Mutating a minibinder against Enterococcus arsenate reductase

The starting design is a 75-residue minibinder that sits against arsenate reductase (thioredoxin) from Enterococcus mainly through its fourth helix. All structures and outcomes here are model predictions, so experiments could tell a different story about binding.

Target sequence: MKKIYFLCTGNSCRSQIAEGYARKYLSTSKFEIRSAGIETHGLNPRAVKIMAEDGIDISKQTSDLIDRDYFAQADLIITLCGDAKDKCPAVPNNHEHLHWDLKDPAQAVGSEEEILAEFRKVREVIKTKVSDLNQYAPSL

Starting binder: QYNMSEEEAEELLEEFERLPTLEDMRRALRERGYEEIYEDFQERTGGRGDAEQFKLYFWMHYVYIFERERRRRRQ

Along binder helix 4, Gln53 hydrogen bonds to target Glu39, Leu56 rests on target Ile66, Trp59 covers target Arg68 and Phe71, and Met60 also meets that phenylalanine. Binder His61 contacts target Ala90 and hydrogen bonds to its backbone. Binder Tyr64 lies among target Phe71, Ala72, Pro92 and His95, hydrogen bonding to the histidine. Further along, binder Arg68 and Arg71 hydrogen bond to the backbones of target Asn94 and Ala72, respectively. From helix 1, binder Glu17 forms a salt bridge with target Arg68.

Every mutation is in the binder. Each mutant is built on and compared with the reference, meaning the best design so far.

R68H is predicted to be tolerated. Binder Arg68 lies against target Asn94 and His95, and histidine keeps both contacts while replacing the backbone hydrogen bond with another to Asn94. One polar arrangement seems about as good as the other. A tie leaves the reference unchanged, so the mutation is not kept.

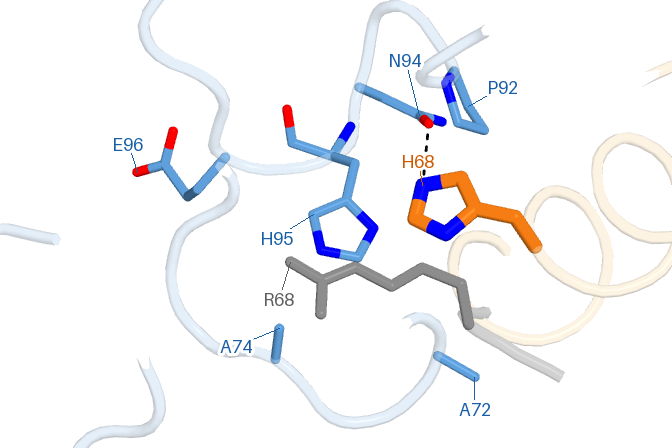
R68H near target Pro92, Asn94 and His95, with the old side chain gray, the new one orange and target residues blue. The close-ups each come from a single predicted structure, whose polar contacts are dashed; the discussion ignores those that don't recur across predictions.

R72E performs about like the reference in silico. Arg72, on binder helix 4, only grazes target Asn94, so there may be little to lose by reversing its charge. The mutant cannot be placed reliably, which leaves the glutamate's contacts unknown.

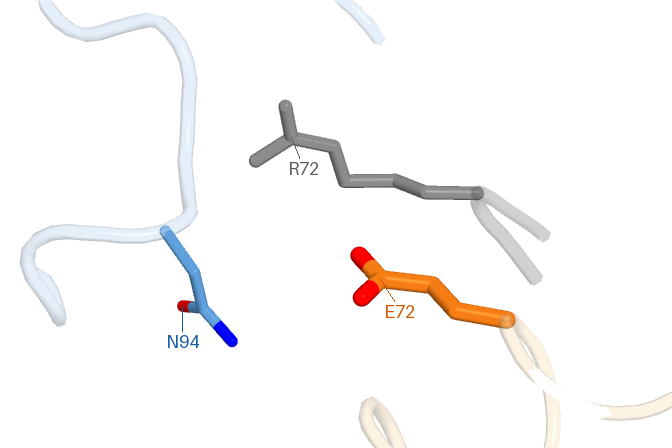
R72E beside target Asn94.

E69N is also predicted to be tolerated. Glu69 on binder helix 4 has no stable target partner, while asparagine brushes target Asn94 and binder Arg72 gains a hydrogen bond to that residue's backbone. These additions bring no clear benefit.

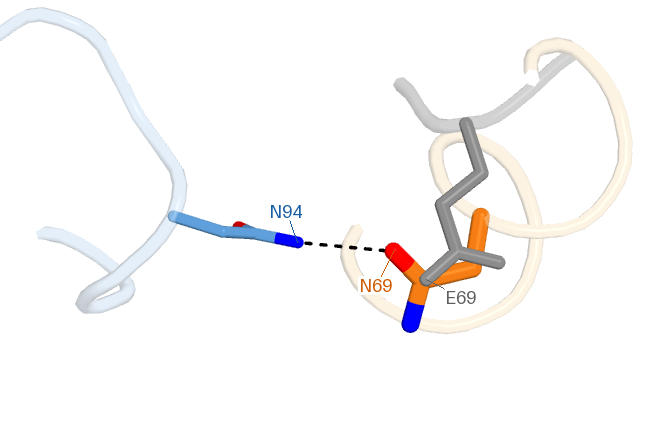
E69N with target Asn94.

L56D underperforms in silico. Binder Leu56 makes a hydrophobic contact with target Ile66, and aspartate is shorter, charged and costly to strip of water. That mismatch is a plausible cause, although the mutant's pose is too uncertain to confirm it.

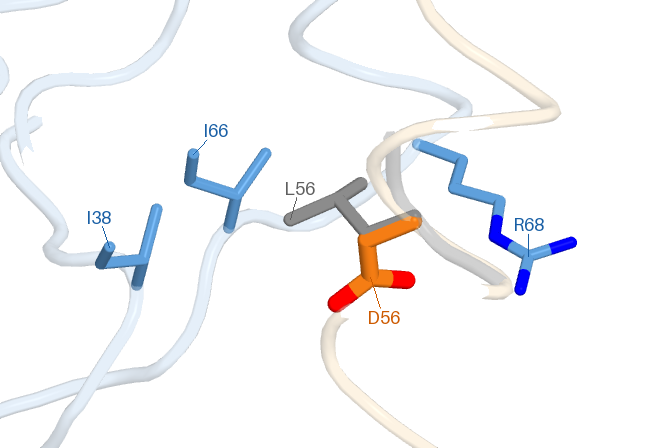
L56D laid onto the earlier design's pose, with target Ile38, Ile66 and Arg68.

R48N leaves the prediction essentially unchanged. In a binder loop, Arg48 skims target Lys85 and Lys87, and asparagine retains only the light touch on Lys87. Neither removing a positive charge near lysines nor a new contact between binder Met60 and target Pro92 yields a net gain.

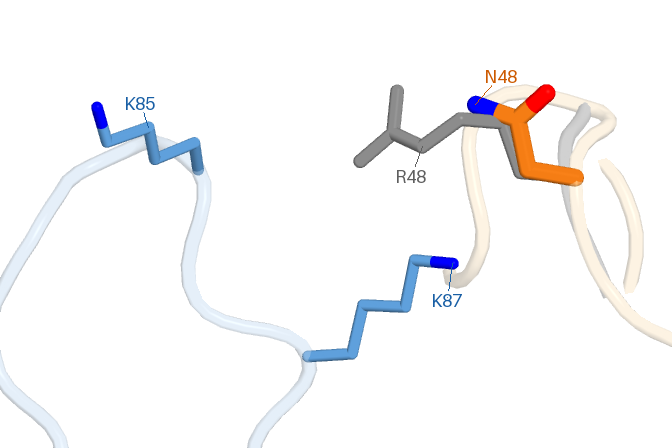
R48N near target Lys85 and Lys87.

L56F is predicted to be damaging. Phenylalanine is hydrophobic like the leucine it replaces, but its rigid ring may not fit against target Ile66. With no dependable pose for the mutant, that remains an inference.

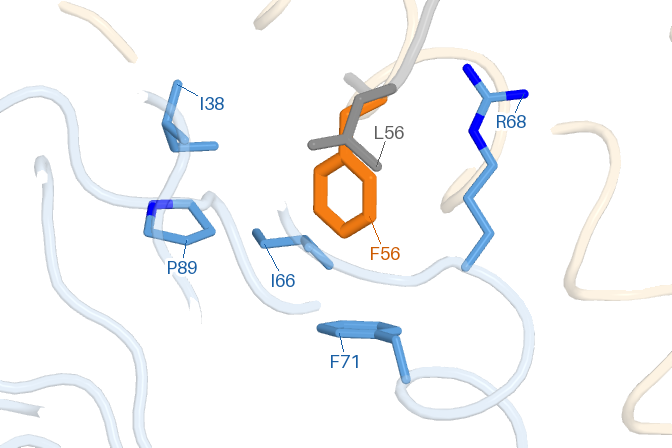
L56F among target Ile38, Ile66, Arg68 and Phe71.

E69Q comes out level with the reference in silico. Neither glutamate nor glutamine holds a target contact here. Binder Met60 again picks up target Pro92, again without an evident advantage.

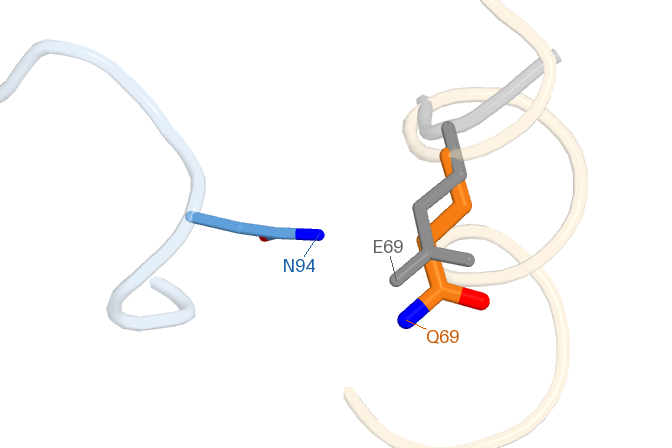
E69Q alongside target Asn94.

L56K underperforms the reference in silico. Lysine offers a flexible chain with a charged tip where leucine presents a branched, nonpolar end to target Ile66. Its placement is unresolved, but losing that hydrophobic fit could explain the result.

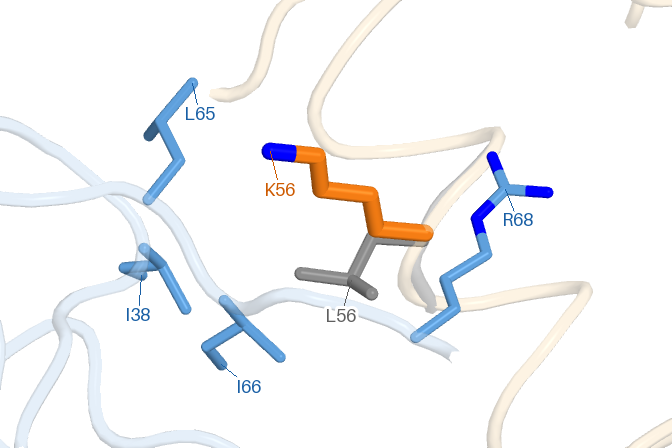
L56K superimposed on the earlier design's pose, near target Leu65, Ile66 and Arg68.

E17W is predicted to be damaging. Binder Glu17 pairs with target Arg68, and neutral tryptophan cannot form that salt bridge. Losing the charge pair is a likely reason, though added bulk may matter too, and the model gives no trustworthy position for the ring.

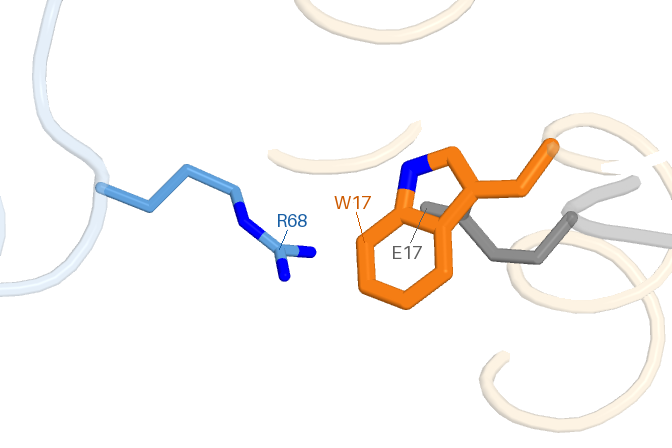
E17W beside target Arg68.

For R74N, the prediction is neutral. This position near the end of binder helix 4 makes no persistent target contact with either side chain, which probably explains the indifference.

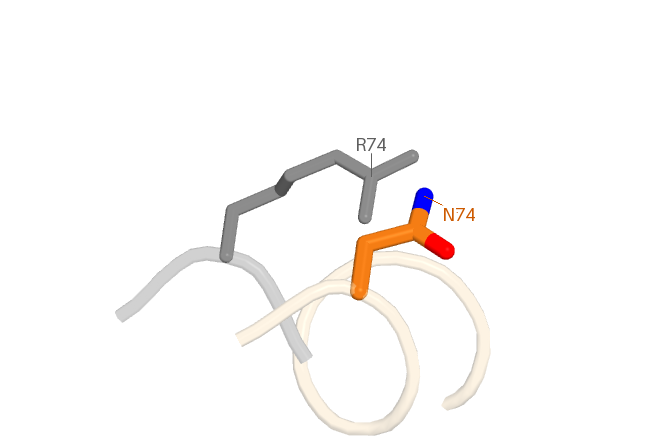
R74N with the old binder laid onto the new pose and no target residue close enough to draw.

L56Q underperforms in silico. Glutamine is uncharged and near leucine in size, but its polar amide is presumably a poor partner for target Ile66. The pose is again uncertain. Together with the aspartate, lysine and phenylalanine results, this suggests that binder position 56 depends on both hydrophobicity and shape.

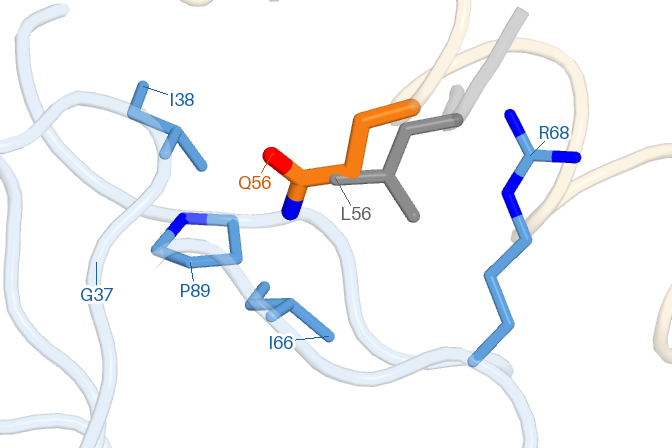
L56Q with target Ile38, Ile66 and Arg68.

T45H outperforms the reference by a wide margin in silico. Thr45, on binder helix 3, only just reaches target Lys87, whereas histidine settles against target Ile38 and Glu39 and hydrogen bonds to the glutamate. Neighbouring binder Arg44 also gains contacts with target Ile38 and Lys87, plus a hydrogen bond to the backbone of target Cys88. Histidine combines a flat packing surface with hydrogen bonding nitrogens, which suits adjacent nonpolar and acidic residues. The gain probably comes from bringing helix 3 into the interface alongside helix 4. This mutant becomes the reference.

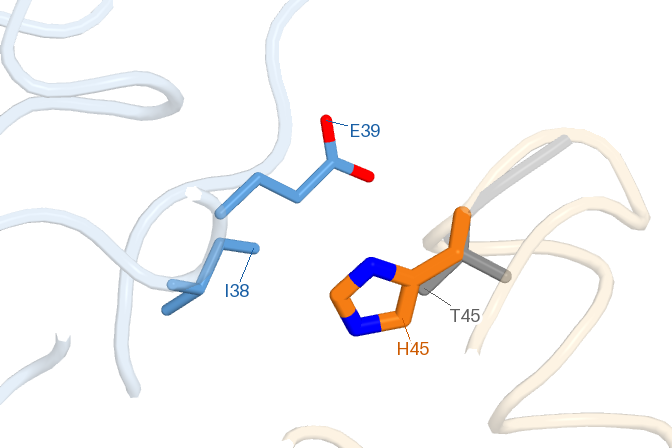
T45H near target Ile38 and Glu39, with the old binder laid onto the new pose.

Q53E is predicted to be tolerated. In the new reference, binder Gln53 has only glancing contacts with target Ile38, Glu39 and Leu65. Glutamate sits more firmly against the latter two but brings its negative charge close to target Glu39, so packing and repulsion may cancel.

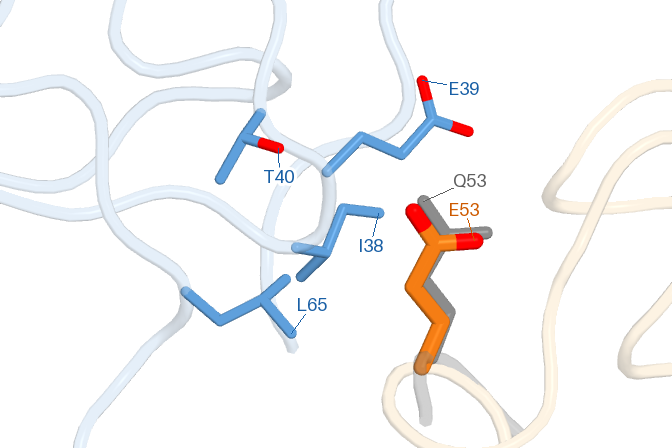
Q53E among target Ile38, Glu39 and Leu65.

R68V is predicted to be advantageous. Binder Arg68 gives up its hydrogen bond to the target Asn94 backbone and its contact with target His95, while valine nestles against target Pro92 and Asn94. A compact nonpolar group may suit the proline ring better than a long, flexible, charged one, and the histidine that tied earlier lacks this proline contact. The gain comes even though binder Leu56 loses a contact with target Leu65. The reference now carries T45H/R68V.

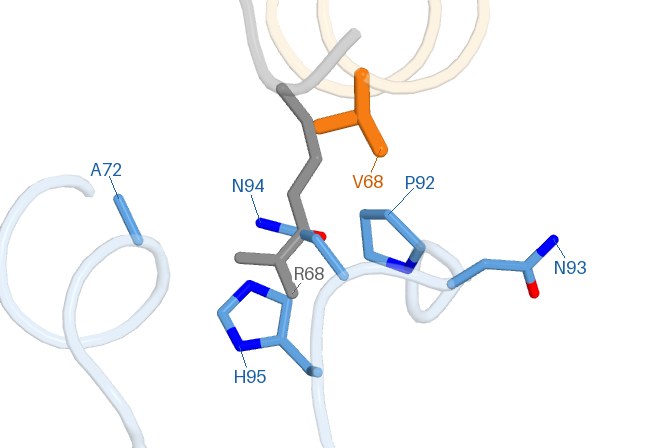
R68V with target Pro92, Asn94 and His95.

M60Y underperforms severely in silico. Binder Met60 lies against target Ile66 and Phe71, where its flexible chain can adapt to a hydrophobic surface. Tyrosine may be too bulky, rigid or polar for that space, but the mutant has no reliable pose to distinguish these explanations.

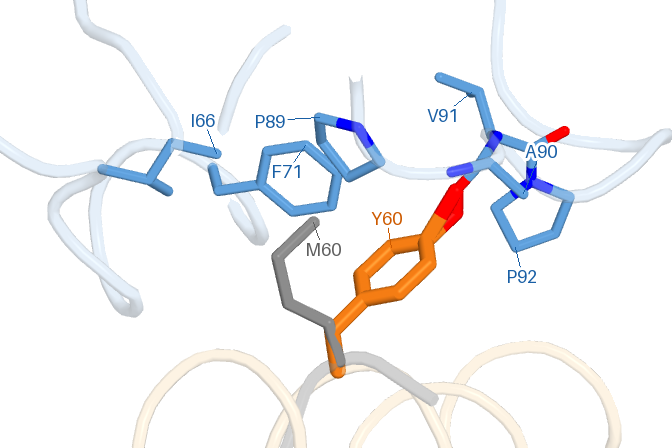
M60Y near target Ile66, Phe71, Pro89 and Pro92.

L56F, now on the T45H/R68V background, is predicted to be strongly damaging. Binder Leu56 still rests on target Ile66 in the reference, and the phenylalanine mutant again cannot be positioned with confidence. The gains elsewhere apparently do nothing to accommodate a ring here.

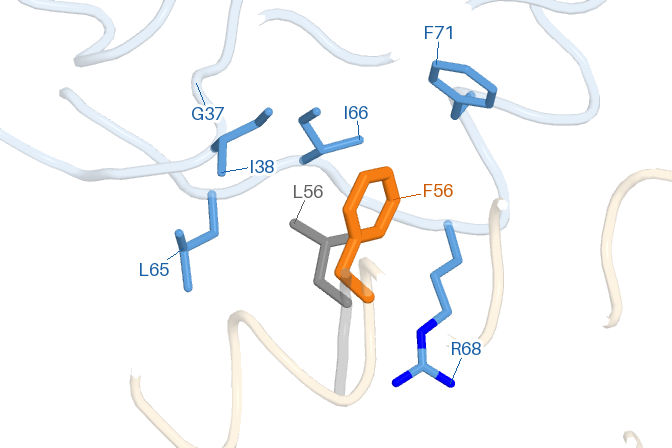
L56F with target Leu65, Ile66, Arg68 and Phe71.

Q53E on this background matches the reference in silico. Binder Gln53 now leans on target Leu65, and glutamate keeps that contact while adding one with the like-charged target Glu39. The same trade between packing and repulsion may apply, and glutamine stays.

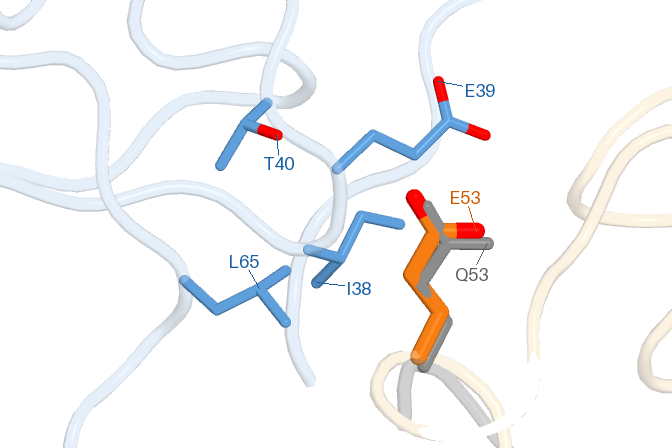
Q53E beside target Glu39, Thr40 and Leu65.

D40A is predicted to be tolerated. Although it shares binder helix 3 with His45, this position has no lasting target contact as aspartate or alanine. Alanine's greater helix propensity brings no visible reward.

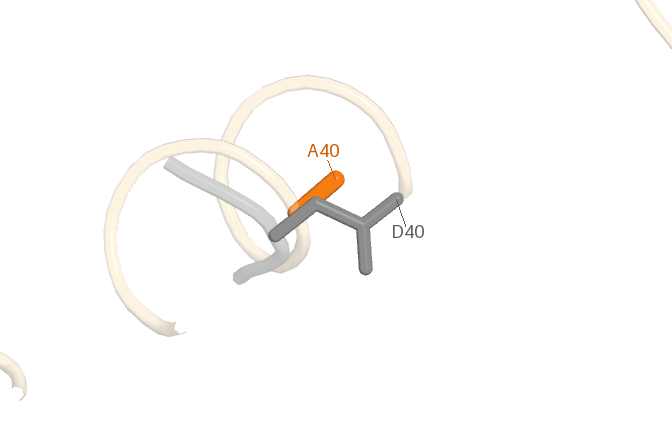
D40A, with no target residue near enough to show.

Q1N makes no appreciable difference in silico. The binder's first residue lies in a loop and does not steadily engage the target with either amide, so shortening it probably matters little.

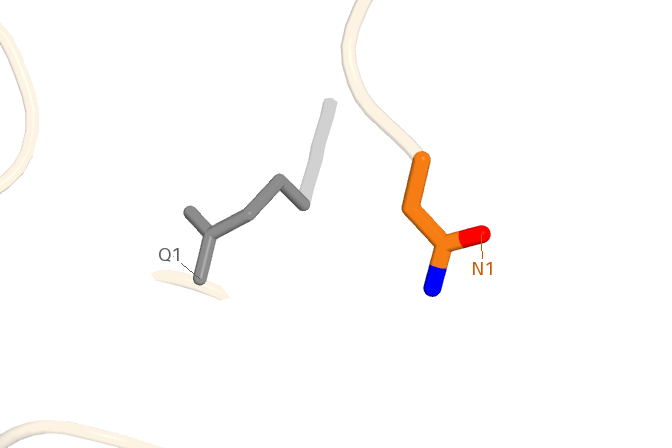
Q1N with the old binder overlaid on the new pose and no target residue within drawing range.

The best design overall is T45H/R68V, which far outperforms the starting design in silico and has a confidently predicted interface.

Final binder: QYNMSEEEAEELLEEFERLPTLEDMRRALRERGYEEIYEDFQERHGGRGDAEQFKLYFWMHYVYIFEVERRRRRQ

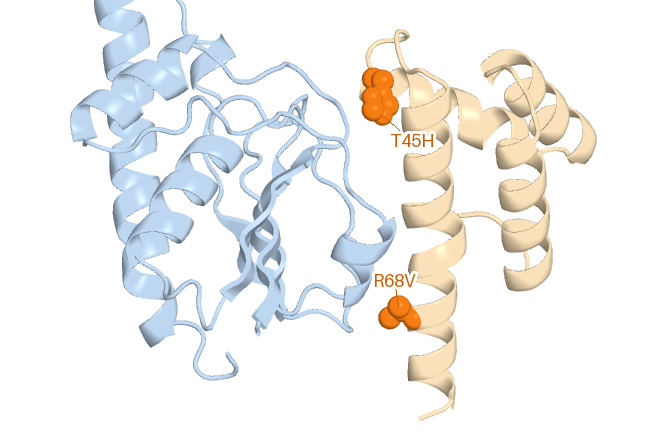
The whole final complex, with the target pale blue, the binder pale orange and side chains that differ from the start as orange spheres.

Against this target, the predictions favor a well-fitted hydrophobic face on binder helix 4. Binder Leu56 and Met60 cover target Ile66, with Met60 also reaching Phe71, and both seem to need nonpolar, nonaromatic side chains. Binder Trp59 and Tyr64 supply aromatic contacts around target Phe71, though neither is tested by mutation. At binder position 68, a small hydrophobic residue against target Pro92 is preferred to arginine.

Around that core, the predictions favor an acid at binder position 17 for target Arg68, and a histidine at binder position 45 that both packs and hydrogen bonds at target Ile38 and Glu39, with binder Arg44 engaged beside it. They argue against charged, polar or aromatic replacements for binder Leu56, tyrosine for Met60 and tryptophan for Glu17. The changes tried at binder positions 1, 40, 48, 53, 69, 72 and 74 offer latitude, but no predicted gain in binding.